# An antibody Fv against a bacterial ArsR-family regulator

The target is a bacterial helix-turn-helix transcriptional regulator of the ArsR family, and the sequence shown may be one domain of it. The modelled site spans helices, strands and loops, mixing hydrophobic patches with charged side chains.

Target sequence: MDFDKTKNYAREAEILKALGHPVRLKIVAGLLSETCNVKKIWECLELPQATVSQHLALLKSKGIIEGHRTGVEVFYTVISDDARRIVQAVFQLSNPL

Starting Fv: VH: QVQLVQSGAEVKKPGSSVKVSCKASGYSFIVASYHWVRQAPGQGLEWMGWILPLFDFAQYNEKFKGRVTITADKSTSTAYMELSSLRSEDTAVYYCARNFLDEIYWGQGTTVTVSS VL: DIQMTQSPSSLSASVGDRVTITCKASQNIIRYLAWYQQKPGKAPKSLISSASTLQSGVPSRFSGSGSGTDFTLTISSLQPEDFATYFCQQRLDPPYTFGQGTKVEIK

Predicted starting complex, target first:
């Protein structure tokens, strides 16, 4: 396996760092199963609103998720293909066939 | 390959309860969502509720509020749906369905017949 | 609750025909729509997710389009095995409601 020596891999590293937190990994995995609004994410995780909002803001700032307004609610989706593939690989390894 | 195997057919009396199982194999259980959908004879599909085992979080169609309970057993990779206070109009085929990474797989269905 | 309305309720078509089924949501569901095929006595089979994504193992004659409130399932060249009832489902916000179904009969 050869690394591309002309690339710095900074974007890939930032995605891995963002996903390398148990709460953020759970958020992204859950969003790949179903869309959730902010309130549902608080309920699912049983965490304070401010804590969840900080994790969502980080994921948004790294281009992993995007918010969509529908009426008065914002729904989040995963928009990073790299994040999708990383999450798939992580859960493939933790439940091998 | 994802496979969902449901428990066998049941015949129940009105007022009783039924608990249907849905055993998942072939992929990680905890990250997928598991939905329960029923279909009365000659009728369309009706969503009953879902669970995401990763969060131990369930939501229900308010039509069934107070009568349906959806749970998951992570150690056996099995989702359950229990419907209480059964009525004749609850006679239907009950399906589980799994969603992860925008891929949706269905169980074979479980026929529940409610009759006196 | 988001209501899903399919049209037509039924249709008859010949092998080789282009068949179009529509699904209308009572409010914006973005692209969170799935299409299913169900044959008598069988479980539903997933065809399309996220409005246009073809599910694994589904023939390429099936395609989906649309966003917002108006969605379309197309079978580009109808085959005898496509005789079935087709359902749409919105997957944005629970309850994740289904359309009433469209029965496709082969002439």
């Amino acid at each position: 396996m050869d690394f591309d020596k002309t690339k710095n891999y900074a974007r890939e590293a930032e995605i891995l760092k963002a996903l390398g937190h148990p709460v953020r990994l759970k958020i992204v995995a859950g969003l790949l199963s179903e869309t959730c609004n902010v309130k549902k994410i608080w309920e699912c995780l049983e965490l304070p609103q401010a804590t969840v909002s900080q994790h969502l803001a980080l994921l948004k700032s790294k281009g992993i998720i995007e918010g969509h307004r529908t009426g008065v609610e914002v729904f989040y989706t995963v928009i990073s293909d790299d994040a999708r593939r990383i999450v798939q690989a992580v859960f493939q390894l933790s439940n091998p066939l | 390959q994802v496979q969902l195997v449901q428990s066998g057919a049941e015949v129940k009396k009105p007022g009783s309860s039924v608990k249907v199982s849905c055993k998942a194999s072939g992929y990680s259980f905890i990250v997928a969502s598991y939905h329960w959908v029923r279909q009365a004879p000659g009728q369309g599909l009706e969503w009953m509720g879902w669970i995401l085992p990763l969060f131990d979080f369930a939501q229900y169609n308010e039509k069934f509020k107070g009568r349906v309970t959806i749970t998951a057993d992570k150690s056996t990779s099995t989702a359950y749906m229990e419907l209480s206070s059964l009525r004749s109009e609850d006679t239907a085929v009950y399906y589980c369905a799994r969603n992860f990474l925008d891929e949706i797989y269905w169980g074979q269905g479980t026929t529940v017949t409610v009759s006196s | 609750d988001i209501q899903m309305t399919q049209s037509p309720s039924s249709l008859s078509a010949s092998v080789g025909d282009r068949v179009t089924i529509t699904c209308k949501a009572s409010q914006n569901i973005i692209r969170y729509l799935a299409w299913y095929q169900q044959k008598p006595g069988k479980a539903p089979k997933s065809l399309i997710s996220s409005a246009s994504t073809l599910q694994s193992g589904v023939p390429s004659r099936f395609s989906g389009s649309g966003s917002g409130t108006d969605f379309t399932l197309t079978i580009s060249s109808l085959q005898p095995e496509d005789f079935a009832t087709y359902f749409c489902q919105q997957r944005l916000d629970p309850p994740y409601t289904f359309g009433q179904g469209t029965k496709v009969e082969i002439k």

Every structure and binding outcome here comes from computation, not measurement. Binder residues are marked HC (heavy chain) or LC (light chain), and unmarked residues belong to the target. Numbering is sequential along each chain. Each design is compared with the baseline, the best design so far, which is initially the starting Fv.

## HC histidine 35 to tyrosine

HC His35, in CDR-H1, hydrogen-bonds to target Glu34. The replacement is computed to be unfavorable, and histidine stays. No reliable pose emerges, but tyrosine may be too long to make the same bond in the space available.

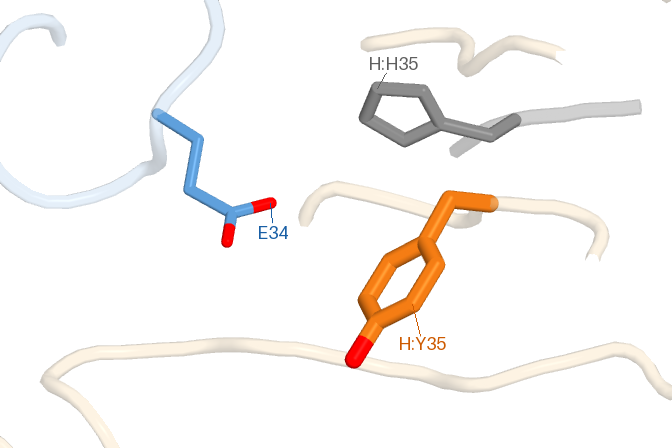
HC histidine 35 (gray) to tyrosine (orange), with target Glu34 in blue. Throughout, dashed lines are the polar contacts of just the one model drawn; the text goes by what most predictions agree on, which may be fewer bonds.

## HC phenylalanine 55 to leucine

In CDR-H2, HC Phe55 rests against target Lys26, Gly30, Cys44 and Leu45. Predicted binding is about the same with leucine, so the baseline stands.

Leucine keeps only the Cys44 contact. HC Leu54 trades Lys26 for Phe91, and HC Gln59 loses its hydrogen bond to Lys40. The patch seems to tolerate a smaller hydrophobic residue.

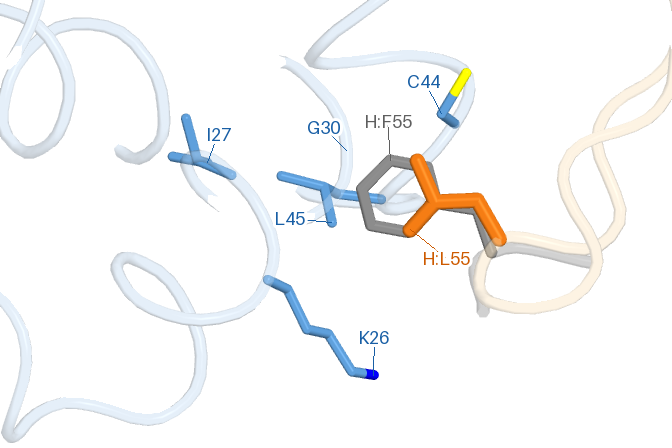
HC phenylalanine 55 to leucine, with target Lys26, Ile27, Gly30, Cys44 and Leu45.

## HC aspartate 102 to glutamine

HC Asp102, in CDR-H3, only grazes target Leu32. Glutamine is predicted to diminish binding sharply and is not kept. The complex cannot be modelled with confidence, and the old contact does not explain so large an effect. Aspartate may help hold the loop in shape.

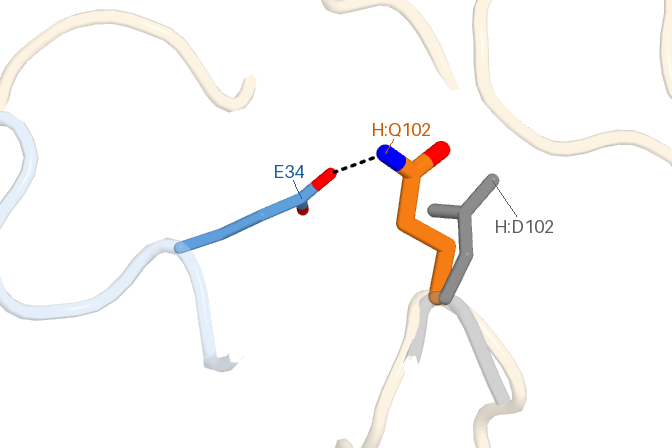
HC aspartate 102 to glutamine, with target Glu34.

## LC proline 94 to phenylalanine

LC Pro94, in CDR-L3, makes marginal contact with target Lys40. The replacement is computed to be roughly neutral, and proline remains.

The new ring lies against Lys40, but HC Leu54 leaves Lys26 and the LC Leu92 backbone loses its hydrogen bond to Thr35. The gain and losses may cancel.

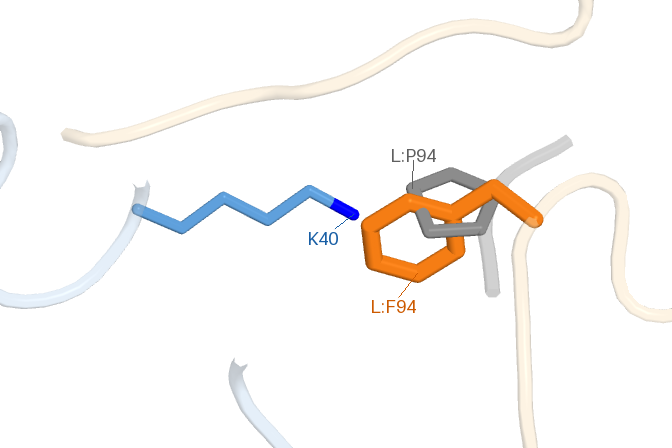
LC proline 94 to phenylalanine, with target Lys40.

## LC aspartate 93 to asparagine

LC Asp93, in CDR-L3, touches target Phe75 and sits near Glu73, another negative charge. Asparagine leaves predicted binding essentially unchanged and is not adopted.

The amide keeps the Phe75 contact and removes the pairing of like charges, while the LC Leu92 backbone bond to Thr35 disappears. The repulsion may be mild, or its relief may be offset.

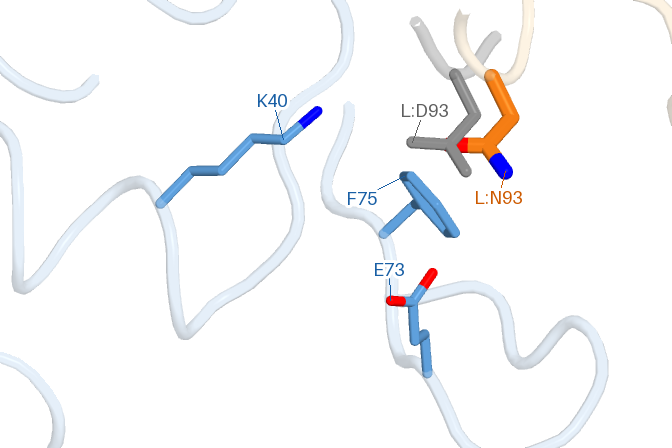
LC aspartate 93 to asparagine, with target Lys40, Glu73 and Phe75.

## LC arginine 91 to leucine

From CDR-L3, LC Arg91 forms a salt bridge with target Glu34. Leucine is computed to be strongly unfavorable, so arginine stays. The design has no dependable pose. A likely reason is that leucine leaves the carboxylate inside the interface without its positive partner.

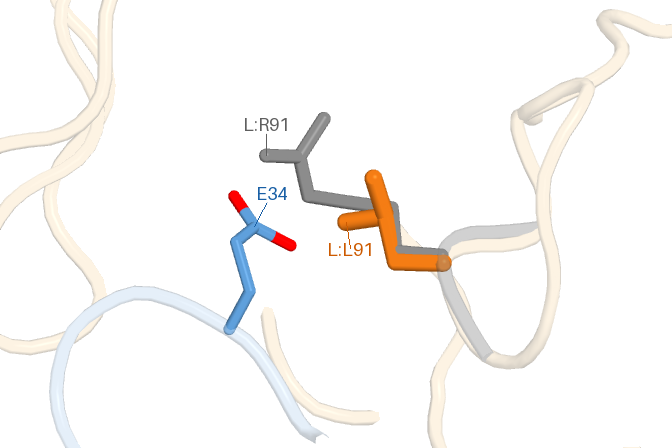
LC arginine 91 to leucine, overlaid on the earlier design's pose, with target Glu34.

## LC tyrosine 32 to phenylalanine

LC Tyr32, in CDR-L1, lies against target Thr35 and Thr77. Removing its hydroxyl is predicted to boost binding, and this design becomes the baseline.

Phenylalanine keeps the same partners. Elsewhere, HC Ile30 gains contact with Phe91 and Asn95, while HC Leu54 loses Lys26 and LC Leu92 loses its backbone bond to Thr35. The local contacts do not explain the gain, though a ring without a hydroxyl may be easier to bury.

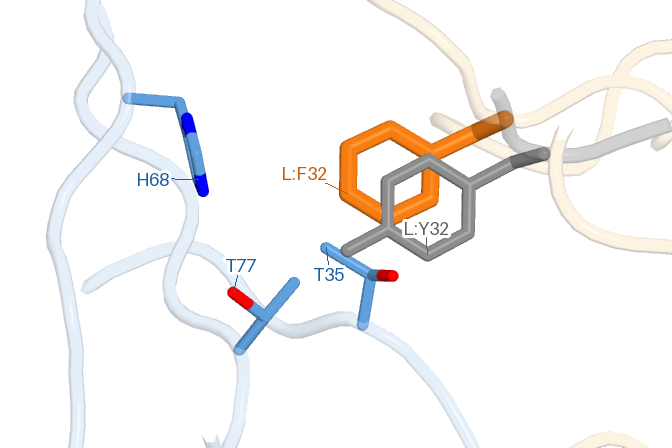
LC tyrosine 32 to phenylalanine, with target Thr35, His68 and Thr77.

## LC leucine 92 to glutamate

LC Leu92, in CDR-L3, makes hydrophobic contact with Phe75 on a target strand. This replacement is predicted to diminish binding greatly and is dropped. The Fv's placement becomes uncertain. A carboxylate probably pays heavily for shedding water beside an aromatic ring that offers no compensating charge.

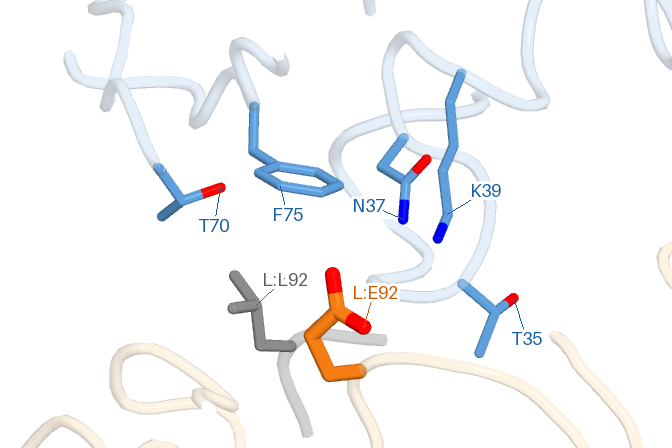
LC leucine 92 to glutamate, with target Thr35, Asn37, Lys39, Thr70 and Phe75.

## HC phenylalanine 57 to tyrosine

HC Phe57, in CDR-H2, leans on target Cys44. Tyrosine makes little difference to computed binding, and the baseline holds.

The ring still meets Cys44, the tyrosine hydrogen-bonds to Glu43, and LC Leu92 picks up Thr70. The added bond may be worth little more than the bonds to water it replaces.

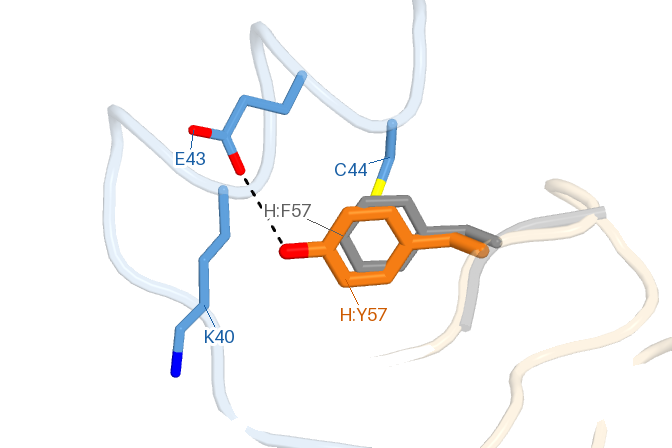
HC phenylalanine 57 to tyrosine, with target Lys40, Glu43 and Cys44.

## HC leucine 101 to tyrosine

HC Leu101, in CDR-H3, shares a backbone-to-backbone hydrogen bond with target Leu32 and nestles against Leu32, Arg84 and Gln88. Tyrosine is computed to be favorable and joins LC Phe32 in the baseline.

The backbone bond survives, and the side chain now meets Leu32, Val78 and Arg84. The HC Ala32 backbone gains a hydrogen bond to target Ser33, HC Phe100 reaches Arg84, and LC Phe32 reaches His68, although HC Ser33 loses its packing against Glu34. The larger ring plausibly fills this surface better and helps neighboring loops settle.

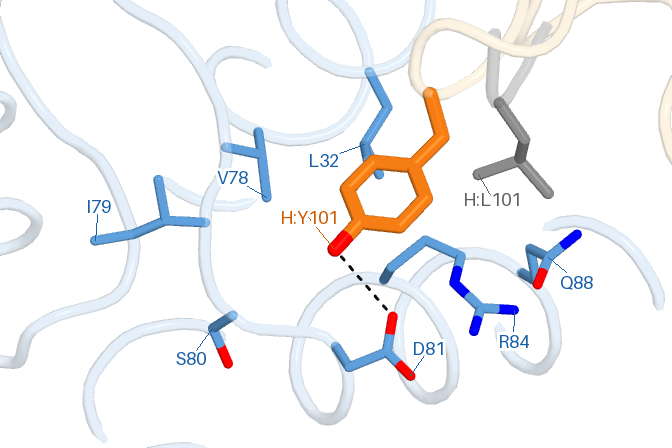
HC leucine 101 to tyrosine, with target residues including Leu32, Val78, Asp81, Arg84 and Gln88.

## HC asparagine 99 to serine

HC Asn99, in CDR-H3, donates a hydrogen bond to target Glu34. Shortening it to serine is predicted to diminish binding, so asparagine is retained.

Serine scarcely reaches target Ser33 and Glu34. It is probably too short to preserve the bond, and a new contact between HC Leu52 and target Ser33 apparently does not compensate.

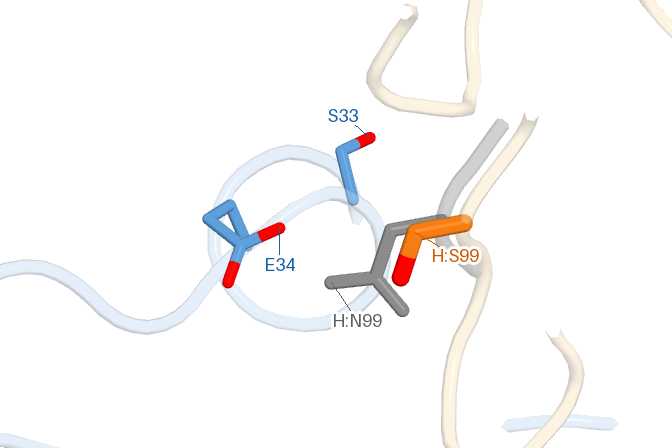
HC asparagine 99 to serine, with target Ser33 and Glu34.

## HC phenylalanine 100 to isoleucine

HC Phe100, in CDR-H3, spans target Leu32, Arg84 and Gln88. The isoleucine design is computed to be unfavorable and is set aside. Only a faint contact with Leu32 remains, suggesting that hydrophobicity is not enough without the ring's reach and broad face.

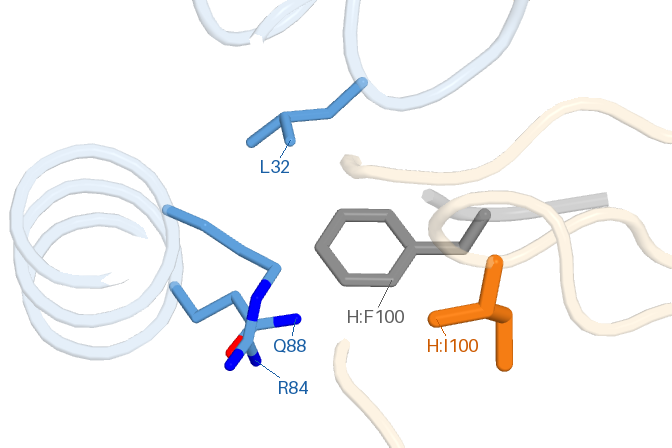
HC phenylalanine 100 to isoleucine, with target Leu32, Arg84 and Gln88.

## HC valine 31 to isoleucine

HC Val31, in CDR-H1, contacts target Ala29 and Phe91. Predicted binding stays about level, and the baseline keeps valine.

Isoleucine retains Phe91, exchanges Ala29 for Gln88 and makes a backbone hydrogen bond to target Ser33, which HC Ser33 now also presses against. The extra carbon seems to redistribute contacts without a net benefit.

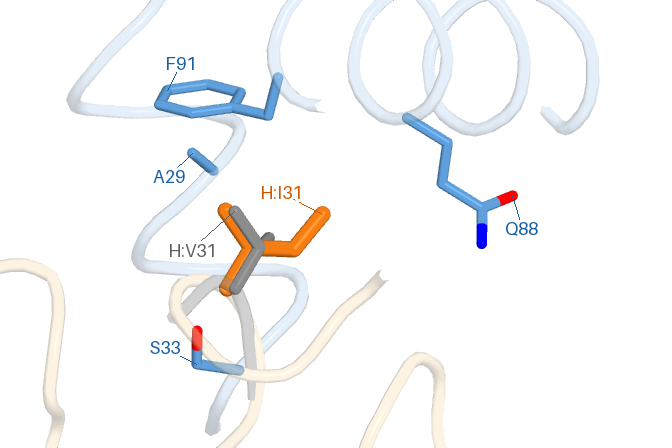
HC valine 31 to isoleucine, with target Ala29, Ser33, Gln88 and Phe91.

## HC tryptophan 50 to tyrosine

HC Trp50, in CDR-H2, flanks target Glu34. Tyrosine is predicted to boost binding and is carried into the baseline.

The smaller ring still flanks Glu34. LC Asp93 regains contact with Phe75, while HC Leu54 loses contact with Phe91. These shifts offer no clear explanation, but tyrosine may fit more easily among the side chains surrounding the glutamate.

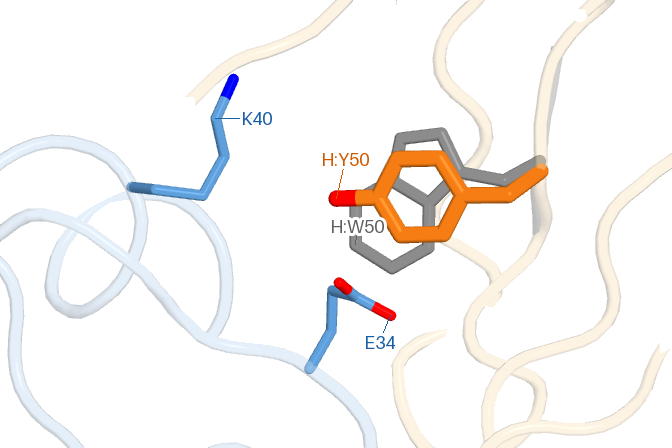
HC tryptophan 50 to tyrosine, with target Glu34 and Lys40.

## LC tyrosine 96 to tryptophan

LC Tyr96, in CDR-L3, also borders target Glu34. This replacement is computed to be about neutral and is not taken forward.

Tryptophan keeps that contact. HC Leu54 recovers Phe91, but HC Asn99 loses its hydrogen bond to the backbone of target Ser33. Either ring appears able to line this side of the glutamate.

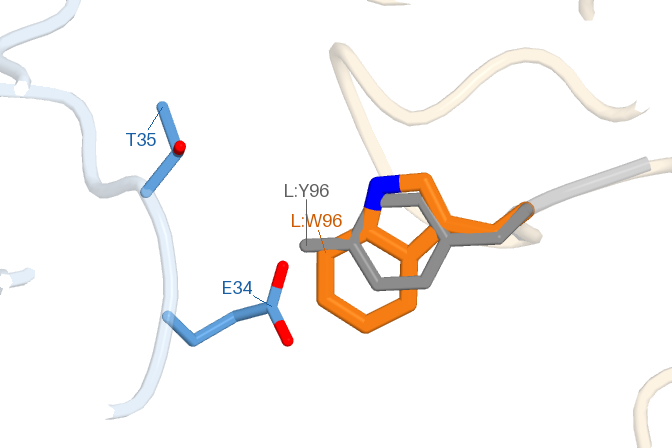
LC tyrosine 96 to tryptophan, with target Glu34 and Thr35.

## HC phenylalanine 57 to lysine

In the current baseline, HC Phe57 touches target Lys40 and Cys44. With lysine, binding is predicted to be much the same, and phenylalanine stays.

Lysine keeps Cys44, loses Lys40 and forms a salt bridge with Glu46. The charge pair may simply make up for the lost ring packing.

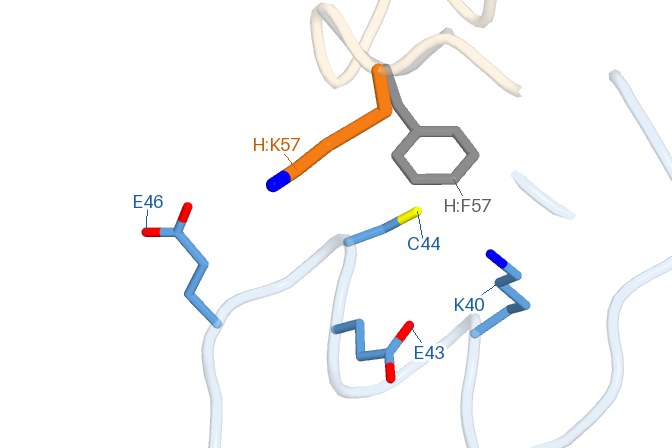
HC phenylalanine 57 to lysine, with target Lys40, Glu43, Cys44 and Glu46.

## The resulting Fv

The best design combines LC tyrosine 32 to phenylalanine, HC leucine 101 to tyrosine and HC tryptophan 50 to tyrosine. Together they are predicted to boost binding greatly over the starting Fv. The interface is modelled with confidence, and in it HC Tyr101 also hydrogen-bonds to target Asp81.

Final Fv: VH: QVQLVQSGAEVKKPGSSVKVSCKASGYSFIVASYHWVRQAPGQGLEWMGYILPLFDFAQYNEKFKGRVTITADKSTSTAYMELSSLRSEDTAVYYCARNFYDEIYWGQGTTVTVSS VL: DIQMTQSPSSLSASVGDRVTITCKASQNIIRFLAWYQQKPGKAPKSLISSASTLQSGVPSRFSGSGSGTDFTLTISSLQPEDFATYFCQQRLDPPYTFGQGTKVEIK

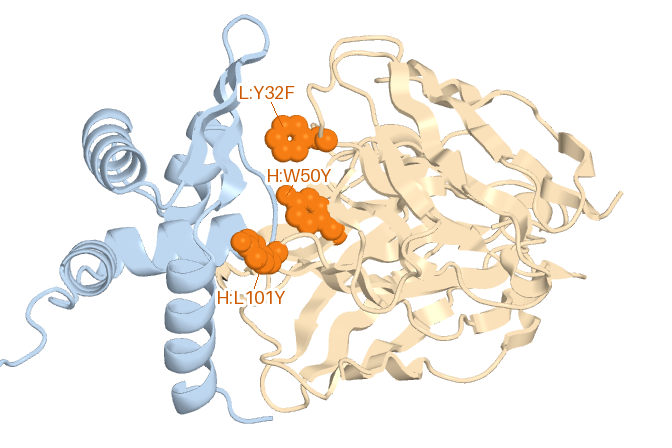
The whole final complex, with the target pale blue, the binder pale orange and side chains that differ from the start as orange spheres.

## What this target wants from a binder

The predictions favor a polar pocket around target Glu34, with a positive charge from LC Arg91 and hydrogen bonds from HC His35 and HC Asn99. HC Ser33 also bonds there but is untested. Aromatic rings line the pocket: tyrosine is preferred to tryptophan at HC 50, while either serves at LC 96.

Around that center, they favor broad rings at HC Phe100 and HC Tyr101 against Leu32 and Arg84, phenylalanine at LC 32 against Thr35 and Thr77, and hydrophobic LC Leu92 against Phe75. They also favor keeping HC Asp102 despite its minimal contact.

Changes computed to be unfavorable, and so best avoided, are leucine at LC 91, a bulky tyrosine at HC 35, a short serine at HC 99, isoleucine at HC 100, glutamine at HC 102 and glutamate at LC 92. HC 31, HC 55, HC 57, LC 93 and LC 94 tolerate the replacements tried. At HC 57, even an added hydrogen bond or salt bridge brings no clear gain in predicted binding.